# Designing an antibody Fv against a Burkholderiaceae aldehyde-activating protein

How do you grip a small patch of helix and loop that mixes acidic, basic and neutral polar groups with little hydrophobic surface? Water solvates such a site well, so a binder has to compensate for the hydrogen bonds it displaces. That was the problem posed by this aldehyde-activating protein from Burkholderiaceae, or possibly one domain of it.

Target sequence: MELWIQPCTPCADLYGQPSTVEPHDTLTLIGADAVKDAQVEQHYTCTRCSAAFARILQGEPRKQVWLLLNAGQH

Starting Fv: VH: QVQLVQSGAEVKKPGASVKVSCKASGYIFTKARMHWVRQAPGQGLEWMGYIKLENGRTKYNEKFKGKATMTSDTSASTAYMELSSLRSDDTAVYYCARSVKSDYSLQYWGQGTTVTVSS VL: DIVMTQSPSTLSASVGDRVTITCKASQSVNEYLAWYQQKPGKAPKLLISDKNKLESGVPSRFSGSGSGTEFTLTISSLQPDDFATYFCQQTFSYPLTFGQGTKLEIK

Co-folded model of the target and the binder:
């Protein structure tokens, strides 16, 4: 039996991309973490598949990417 | 207005390779995903993958990894798909098709390229 | 892979009939289902995207409904031009997958 753990197509295309890539049109910003008034990361959920993302805005440049926190249940 | 014109029919022997082209005209080629879809004789449709035309990124259906290689030439507004190590069950019509935006449905289709593999 | 299963495989009908084609997904695809029409020797033509969004130029006698795992394509009054094979496709997750097709034949 194949477990359904894949995010939807636009989310599958987004994760791992640089944080400069804009969120796709079904991602909803639900919060942001900040240090010294600068945003460190943003948190999104997808209305297509309920996937959760962190958009990493600071730290090592190669780690400033869209992280898939979970693929959601749908 | 948007047209996808594919290369002509091919007859190949087992073990050969074939490269099918899909030229877009009448609209901007970049920012689109060019998908490839296979239809064996009398059969349904199988999604093979896409290539994103602006940067060459590909997504393959795992079933076709190692069989199909998708490339593009942005300056020529052309996508390519090469099939390697052809077998008789690779005989099919191969379509290119374009999706727009994030809905991934296929609005524009090429006319299809028939690839026949026979000894 | 999400398996898309259409029923019936073949449907015989007369001009003027109301016909319904069903597509079932092996797991939820939410609203993200497309319908295509294909005539012999031709490429498929997109009819409906996102479950029920009719493509430009497609006659209003075509409609789509459903959600999750079960979807229908309805033709409210069948016309001669509608005899063709119809495919559903889920666009929710990779790999994109099509149903096996429903051939609509003249009775």
């Amino acid at each position: 039996m194949e477990l359904w753990i894949q995010p939807c197509t636009p989310c599958a295309d987004l994760y791992g991309q640089p944080s400069t890539v804009e969120p796709h049109d079904t991602l909803t910003l639900i919060g942001a973490d900040a240090v010294k008034d600068a945003q460190v990361e943003q948190h999104y959920t997808c209305t297509r598949c309920s996937a959760a993302f962190a958009r990493i805005l600071q730290g090592e440049p190669r780690k400033q990417v869209w992280l898939l926190l979970n693929a959601g249940q749908h | 207005q948007v047209q996808l014109v594919q290369s002509g029919a091919e007859v190949k022997k087992p073990g050969a390779s074939v490269k099918v082209s899909c030229k877009a005209s009448g609209y901007i080629f970049t920012k689109a995903r060019m998908h490839w879809v296979r239809q064996a004789p009398g059969q349904g449709l199988e999604w093979m993958g896409y290539i994103k035309l602006e940067n060459g990124r590909t997504k393959y259906n795992e079933k076709f990894k190692g069989k199909a290689t998708m490339t593009s030439d942005t300056s020529a507004s052309t996508a390519y798909m090469e099939l390697s190590s052809l077998r008789s069950d690779d005989t099919a019509v191969y379509y290119c098709a374009r999706s727009v935006k994030s809905d991934y449905s296929l609005q524009y289709w090429g006319q299809g390229t028939t690839v026949t593999v026979s000894s | 892979d999400i398996v898309m299963t259409q029923s019936p495989s073949t449907l015989s009908a007369s001009v003027g009939d109301r016909v319904t084609i069903t597509c079932k997904a092996s797991q939820s695809v939410n609203e993200y289902l497309a319908w295509y029409q294909q005539k012999p020797g031709k490429a498929p033509k997109l009819l409906i995207s996102d479950k029920n969004k009719l493509e430009s130029g497609v006659p209003s006698r075509f409609s789509g409904s459903g959600s999750g795992t079960e979807f229908t394509l309805t033709i409210s009054s069948l016309q001669p031009d509608d005899f063709a094979t119809y495919f559903c496709q889920q666009t929710f997750s990779y790999p994109l997958t099509f149903g096996q097709g429903t051939k609509l034949e003249i009775k």

All structures and binding outcomes here were computed, with no affinity measurements behind them. Numbering is sequential along each chain rather than by an antibody scheme. Binder residues carry VH or VL, and unprefixed residues are the target's.

## 1. VL Y94->F

The VL Y94->F variant looked like neither a better nor a worse predicted binder than the starting design. Removing this CDR-L3 hydroxyl left the Fv without a reliable binding mode, just as before, so the starting sequence stayed.

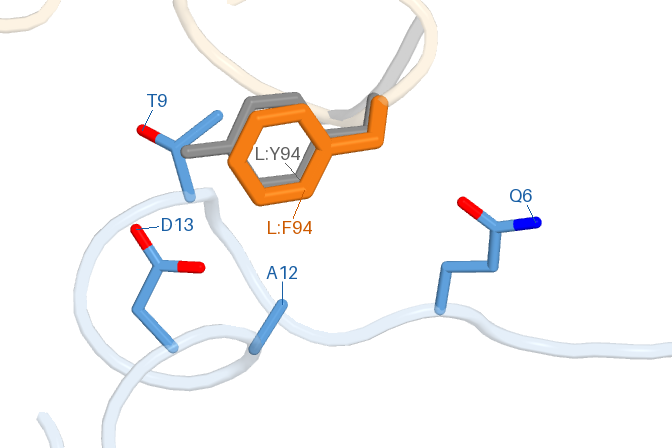
VL Y94->F beside target Q6, T9, A12 and D13, with the old side chain gray, the new one orange and the target blue. These views use one predicted model apiece and draw its polar contacts as dashes; the discussion ignores those that don't recur across predictions.

## 2. VL S93->V

For predicted binding to the target, VL S93->V was favorable. The Fv now took up a defined position, with VL V93 grazing Q6, P7, C8 and T9. Such light contact hardly explained the gain, although a beta-branched residue may have steadied CDR-L3. Valine was carried forward.

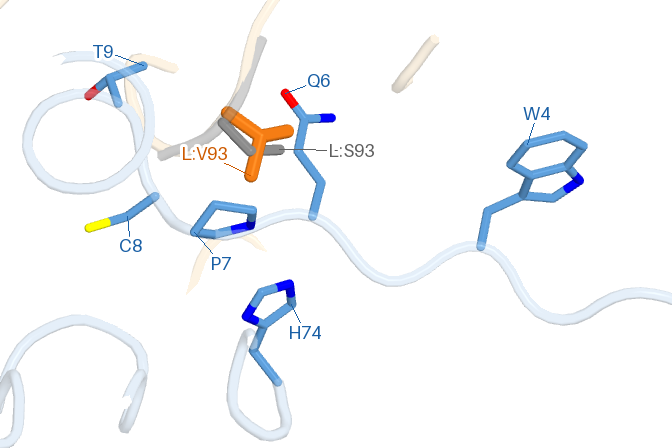
VL S93->V near target Q6, P7, C8 and T9.

## 3. VH S102->D/Y104->F

The binder bearing VH S102->D/Y104->F was predicted to engage the target more tightly than the best design so far. In CDR-H3, serine had touched and hydrogen-bonded to D25. Aspartate instead lay against P10 and H24 and bonded to the D25 backbone, despite the nearby like charge. Phenylalanine kept the ring on T9 and P10 but lost tyrosine's packing and hydrogen bond with D13. The new packing may have outweighed these costs, though neither change was isolated. Both were kept.

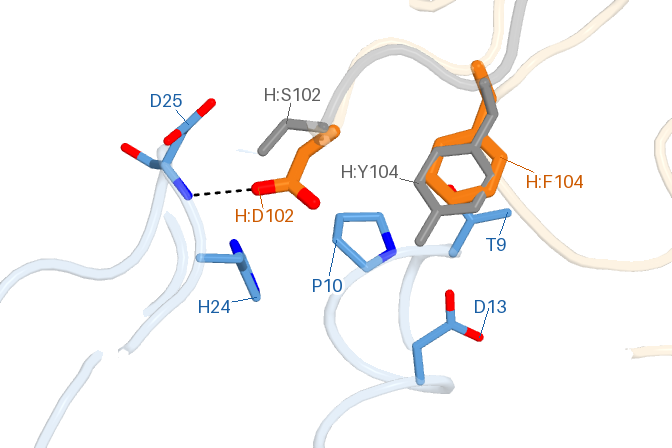
VH S102->D/Y104->F with target T9, P10, D13, H24 and D25.

## 4. VH D102->K / VL V93->S

In silico, affinity with VH D102->K / VL V93->S declined steeply relative to the best design so far. Lysine might seem a natural partner for D25, but no dependable complex emerged. Giving up the aspartate contacts at P10, H24 and D25 could have hurt, as could undoing the helpful valine. Neither change was kept.

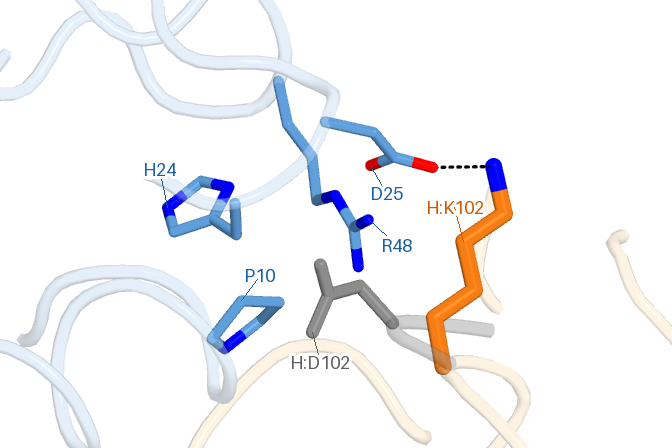
VH D102->K near target P10, H24 and D25.

## 5. VH R57->N/F104->W / VL F92->W/Y94->F

Introduced together, VH R57->N/F104->W / VL F92->W/Y94->F severely compromised predicted affinity and were dropped. Beforehand, VH R57 had brushed Q17, VH F104 had covered T9 and P10, VL F92 had rested on C8, C49 and H74, and VL Y94 had hydrogen-bonded to D13. Afterwards the Fv could not be placed reliably. A larger ring may have crowded the interface, but no single change could be blamed.

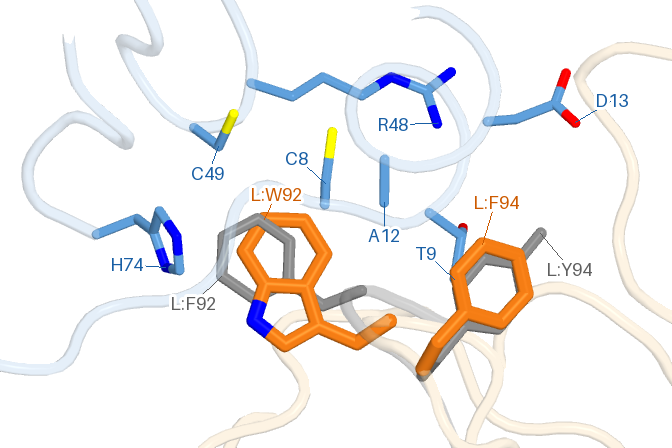
VL F92->W/Y94->F with target C8, T9, D13, C49 and H74.

## 6. VL N30->S/Y32->D/F92->W/Y94->F

The effect of VL N30->S/Y32->D/F92->W/Y94->F on modelled binding was favorable, and all four were carried forward. In CDR-L1, VL D32 replaced tyrosine packing on R48 with a salt bridge, while VL S30 hydrogen-bonded to R48, whose backbone the asparagine had bound. VL W92 covered C8, R48 and C49, leaving H74 but retaining the main-chain bond to T9.

VL F94 stayed on T9 and A12 and let go of D13, which gained a salt bridge from VH K52 and packing from VH F104. Hydrogen bonds from VH D102 to D25 and VL T91 to R48 disappeared. Better charge pairing plausibly paid for those losses. Both CDR-L3 changes had also appeared in step 5, which cast suspicion on that step's VH changes.

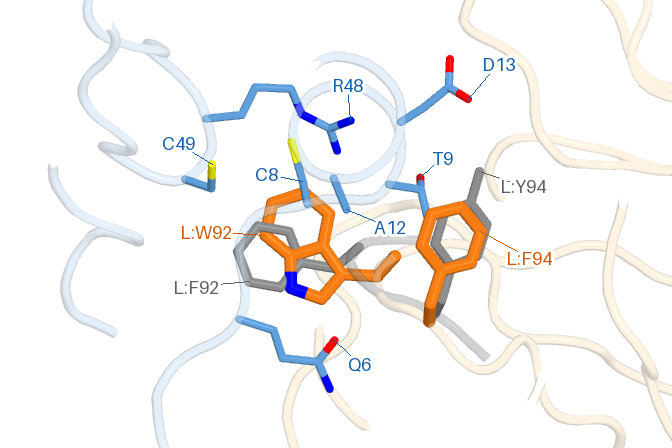
VL F92->W/Y94->F with target C8, T9, A12, D13, R48 and C49.

## 7. VH D102->L / VL W92->V

The VH D102->L / VL W92->V variant looked like a far worse predicted binder than the best design so far and was discarded. No credible docking remained. Valine was probably too small to replace the indole across C8, R48 and C49, and leucine may have suited the partly polar surroundings of H24 poorly.

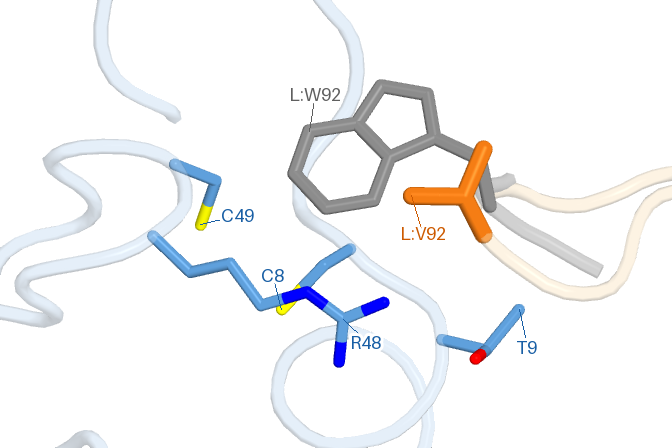
VL W92->V beside target C8, T9, R48 and C49.

## 8. VH K52->R / VL F94->N

Against this target, VH K52->R / VL F94->N had essentially no predicted effect and was not adopted. In CDR-H2, arginine preserved the D13 salt bridge and reached Q17. Asparagine only skimmed T9 and A12, where phenylalanine had packed. Meanwhile VH Y50 settled against D13 and VH K59 bonded to the A12 backbone, so gains and losses may have cancelled.

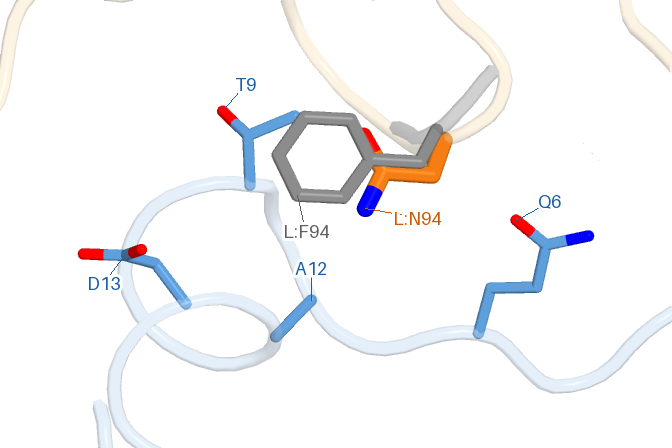
VL F94->N near target Q6, T9, A12 and D13.

## 9. VH F104->E / VL D32->G

The binder bearing VH F104->E / VL D32->G was expected to engage the target far less tightly than the best design so far. It had no well-defined orientation and was set aside. Glycine removed the carboxylate paired with R48, while glutamate replaced the ring on T9, P10 and D13 with a charge that D13 would probably repel. Either could have been enough.

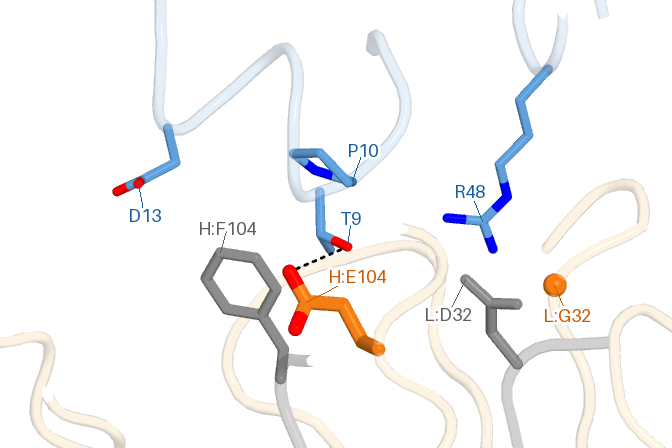
VH F104->E / VL D32->G with target T9, P10, D13 and R48.

## 10. VH Y50->K / VL F94->H

Computed affinity with VH Y50->K / VL F94->H fell far below that of the best design so far. VH Y50 had hydrogen-bonded to D13, and VL F94 had covered T9 and A12. The variant gave no trustworthy structure and was dropped. Lysine may have crowded the positive charge already around D13, or the more polar histidine may have packed poorly.

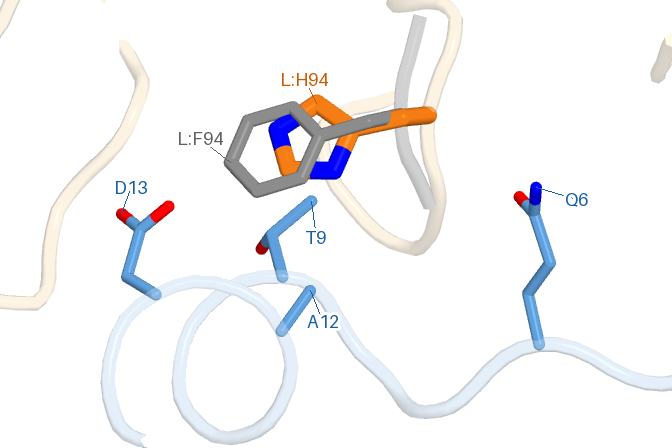
VL F94->H beside target Q6, T9, A12 and D13.

## 11. VH F104->R / VL F94->N

Introducing VH F104->R / VL F94->N badly compromised predicted affinity, so neither stayed. Both rings had touched T9, and without them the binding mode became uncertain. Since the asparagine had been tolerated in step 8, albeit with another partner, arginine was the likelier culprit. A possible attraction to D13 apparently could not replace aromatic packing.

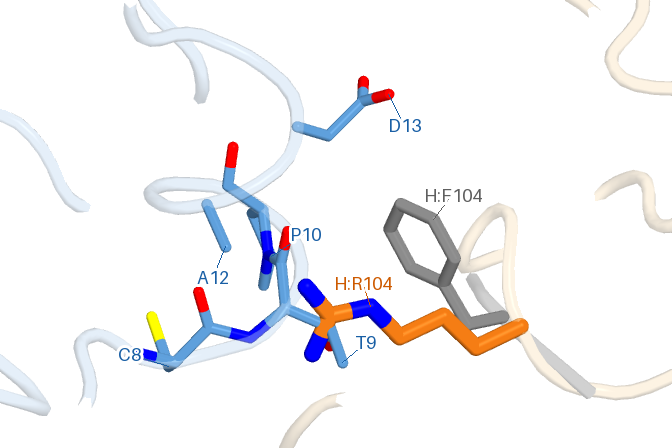
VH F104->R laid onto the earlier design's pose, near target T9, P10 and D13.

## 12. VL S30->D

The predicted effect of VL S30->D on binding was neutral. The hydrogen bond to R48 became a salt bridge, but VL D32 already paired with that arginine. A second carboxylate may have cost as much in desolvation as it earned. Serine stayed.

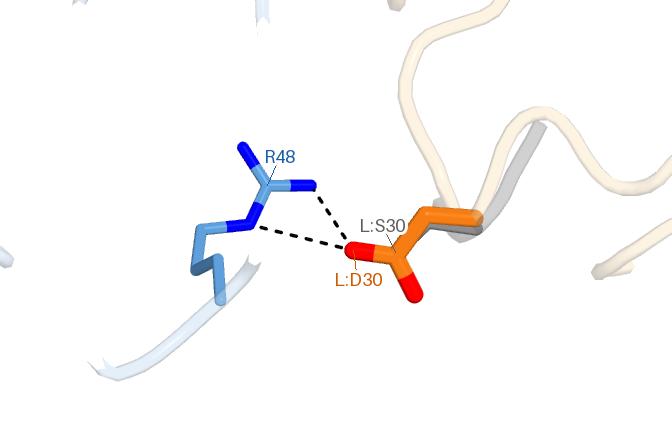
VL S30->D beside target R48.

## 13. VH D102->N / VL T91->D/V93->L/L96->Y

The VH D102->N / VL T91->D/V93->L/L96->Y variant looked, by prediction, like a much worse binder than the best design so far. VH D102 had lain on P10 and H24. In CDR-L3, VL T91 had made a backbone hydrogen bond to T9, VL V93 had leaned on Q6, and VL L96 had just reached T9. Added bulk and charge may have distorted that loop, but no reliable complex remained to show it. The set was rejected.

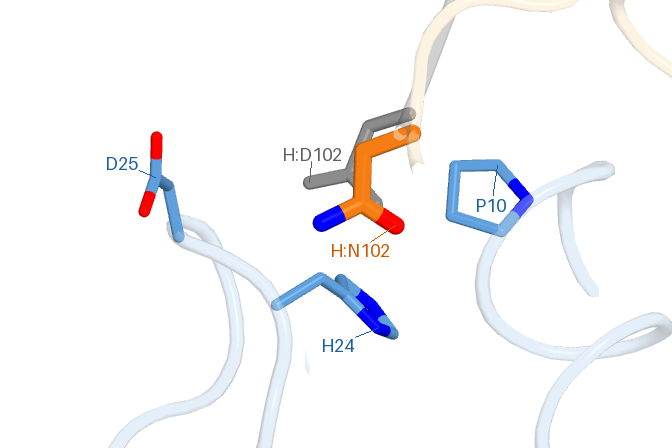
VH D102->N superimposed on the earlier design's pose, with target P10, H24 and D25.

## 14. VH R57->Q/D102->Q / VL W92->H/V93->N

For modelled binding to the target, VH R57->Q/D102->Q / VL W92->H/V93->N was strongly unfavorable and was not kept. VH Q57 lost arginine's bond to the G16 backbone and most of its contact with Q17, whereas VH Q102 still touched P10 and H24. VL H92 held the main-chain bond to T9 but no longer covered C8, R48 and C49. VL N93 traded Q6 packing for a bond to the P7 backbone.

Hydrogen bonds from VL S30 to R48 and VL F94 to Q6 also went. New contacts from VH K52 and VH K59 apparently could not offset the thinner packing.

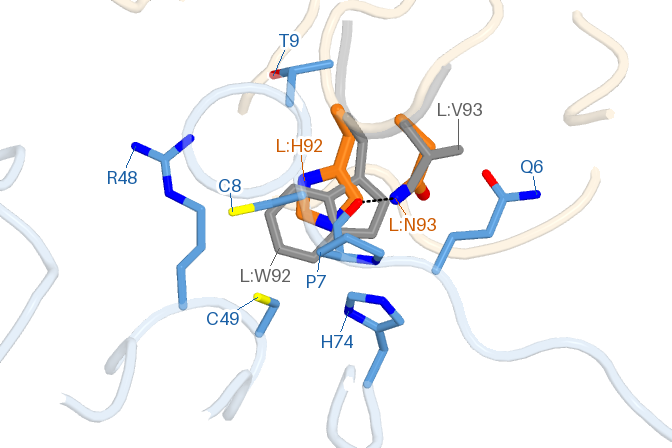
VL W92->H/V93->N with target Q6, P7, C8, T9, R48 and C49.

## 15. VL T91->S/W92->Y

In silico, the affinity of VL T91->S/W92->Y declined relative to the best design so far, and the pair was dropped. Both backbone bonds to T9 survived. Tyrosine stayed on C8 and R48 but touched H74 instead of C49. The broader indole may have fitted better, or threonine's methyl group may have supported the loop.

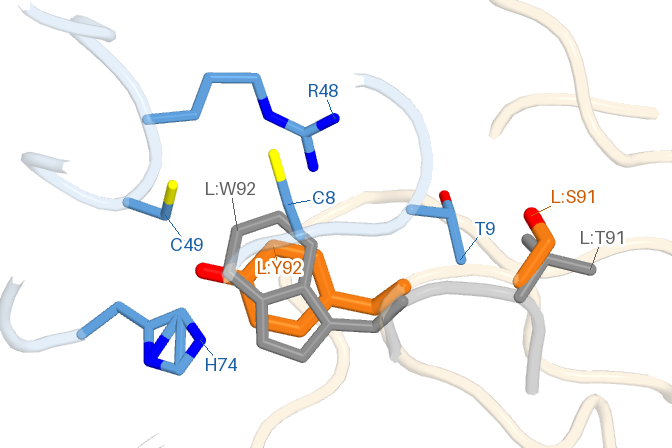
VL T91->S/W92->Y with target C8, T9, R48, C49 and H74.

## 16. VH K52->R/V100->E / VL E31->K/E55->Q

Introduced into the binder, VH K52->R/V100->E / VL E31->K/E55->Q improved predicted affinity, and all four were kept. VH R52 maintained the D13 salt bridge and added packing on Q17, while VH R33 and VL F94 closed against D13. VL K31 lay along R48 despite their like charges, where glutamate had hardly reached it. Neither VH 100 nor VL 55 touched the target consistently, before or after.

Closer packing may have been responsible, but the contacts did not settle which change mattered. The same arginine had been part of a neutral pair in step 8.

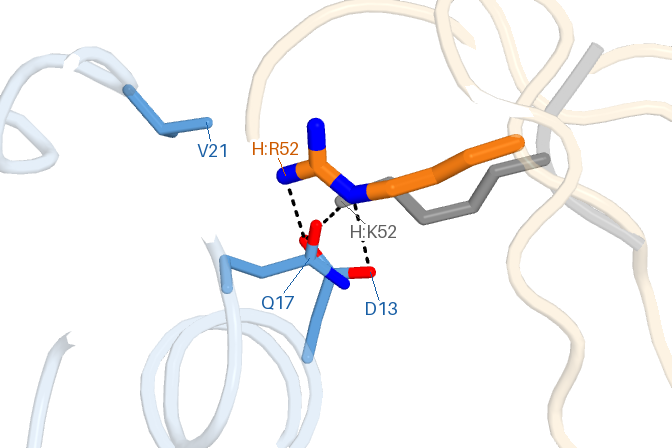
VH K52->R near target D13, Q17 and V21.

## 17. VH R33->N/F104->L / VL K31->S/D32->S

The effect of VH R33->N/F104->L / VL K31->S/D32->S on computed binding was severely detrimental, and the set was discarded. It removed the charges that bridged CDR-H1 to D13 and CDR-L1 to R48, along with the ring over T9 and P10 and the lysine against R48. No convincing complex formed, probably because several anchors were weakened at once.

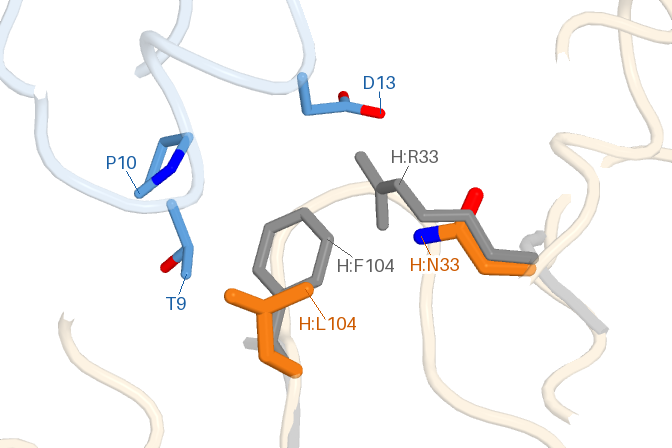
VH R33->N/F104->L laid onto the earlier design's pose, with target T9, P10 and D13.

## 18. VH D102->R / VL S30->W/T91->K/F94->V

The binder bearing VH D102->R / VL S30->W/T91->K/F94->V was predicted to engage the target much less tightly than the best design so far and was not adopted. VH R102 formed a salt bridge with D25 but left P10. VL W30 merely brushed R48, where serine had hydrogen-bonded, and VL V94 lost the packing on T9, A12 and D13. VL K91 kept its backbone bond to T9, and further backbone bonds appeared nearby. The new polar links seemingly could not make up for poorer side-chain fit.

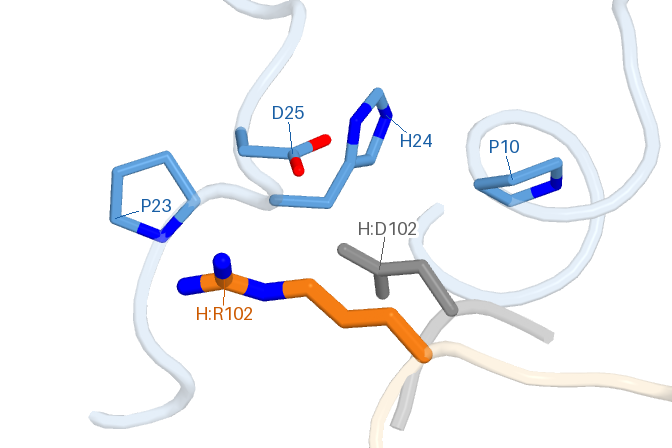
VH D102->R beside target P10, P23, H24 and D25.

## What this target wants from a binder

The best design overall came from step 16: VH: QVQLVQSGAEVKKPGASVKVSCKASGYIFTKARMHWVRQAPGQGLEWMGYIRLENGRTKYNEKFKGKATMTSDTSASTAYMELSSLRSDDTAVYYCARSEKDDFSLQYWGQGTTVTVSS VL: DIVMTQSPSTLSASVGDRVTITCKASQSVSKDLAWYQQKPGKAPKLLISDKNKLQSGVPSRFSGSGSGTEFTLTISSLQPDDFATYFCQQTWVFPLTFGQGTKLEIK

It was predicted to bind far better than the start, although confidence in its modelled interface was only moderate.

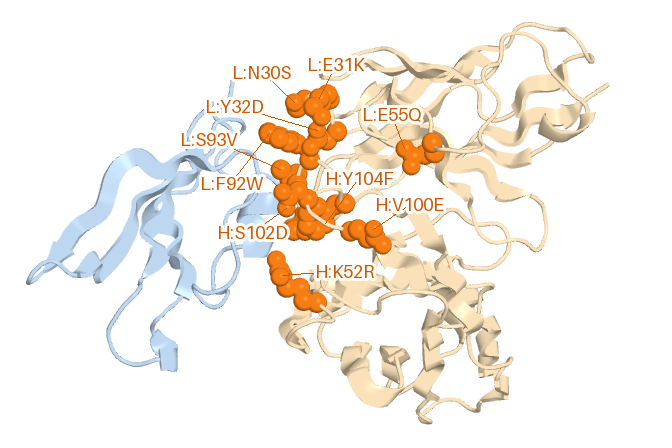
The whole final complex, with the target pale blue, the binder pale orange and side chains that differ from the start as orange spheres.

The predictions favored aromatic packing around T9: tryptophan at VL 92 across C8, R48 and C49, and phenylalanine at VH 104 and, less strictly, VL 94. Backbone hydrogen bonds from VL 91 and VL 92 held T9 itself. Valine at VL 93, beside Q6, was the only change shown to help alone, so the other preferences were inferred from combinations.

Around that core, the favored design met D13 with arginines at VH 33 and VH 52 and tyrosine at VH 50. It met R48 with aspartate at VL 32 and a small polar residue at VL 30. VH N55 and VH R57 hydrogen-bonded to Q17 and the G16 backbone, respectively, and aspartate at VH 102 fitted against P10 and H24.

The predictions argued against combinations that shrank VL 92, put a charge at VH 104, or stripped the partners of D13 and R48. They also gave little reason to chase every charge: an extra salt bridge to R48 brought nothing, and one to D25 did not rescue a variant that had lost packing.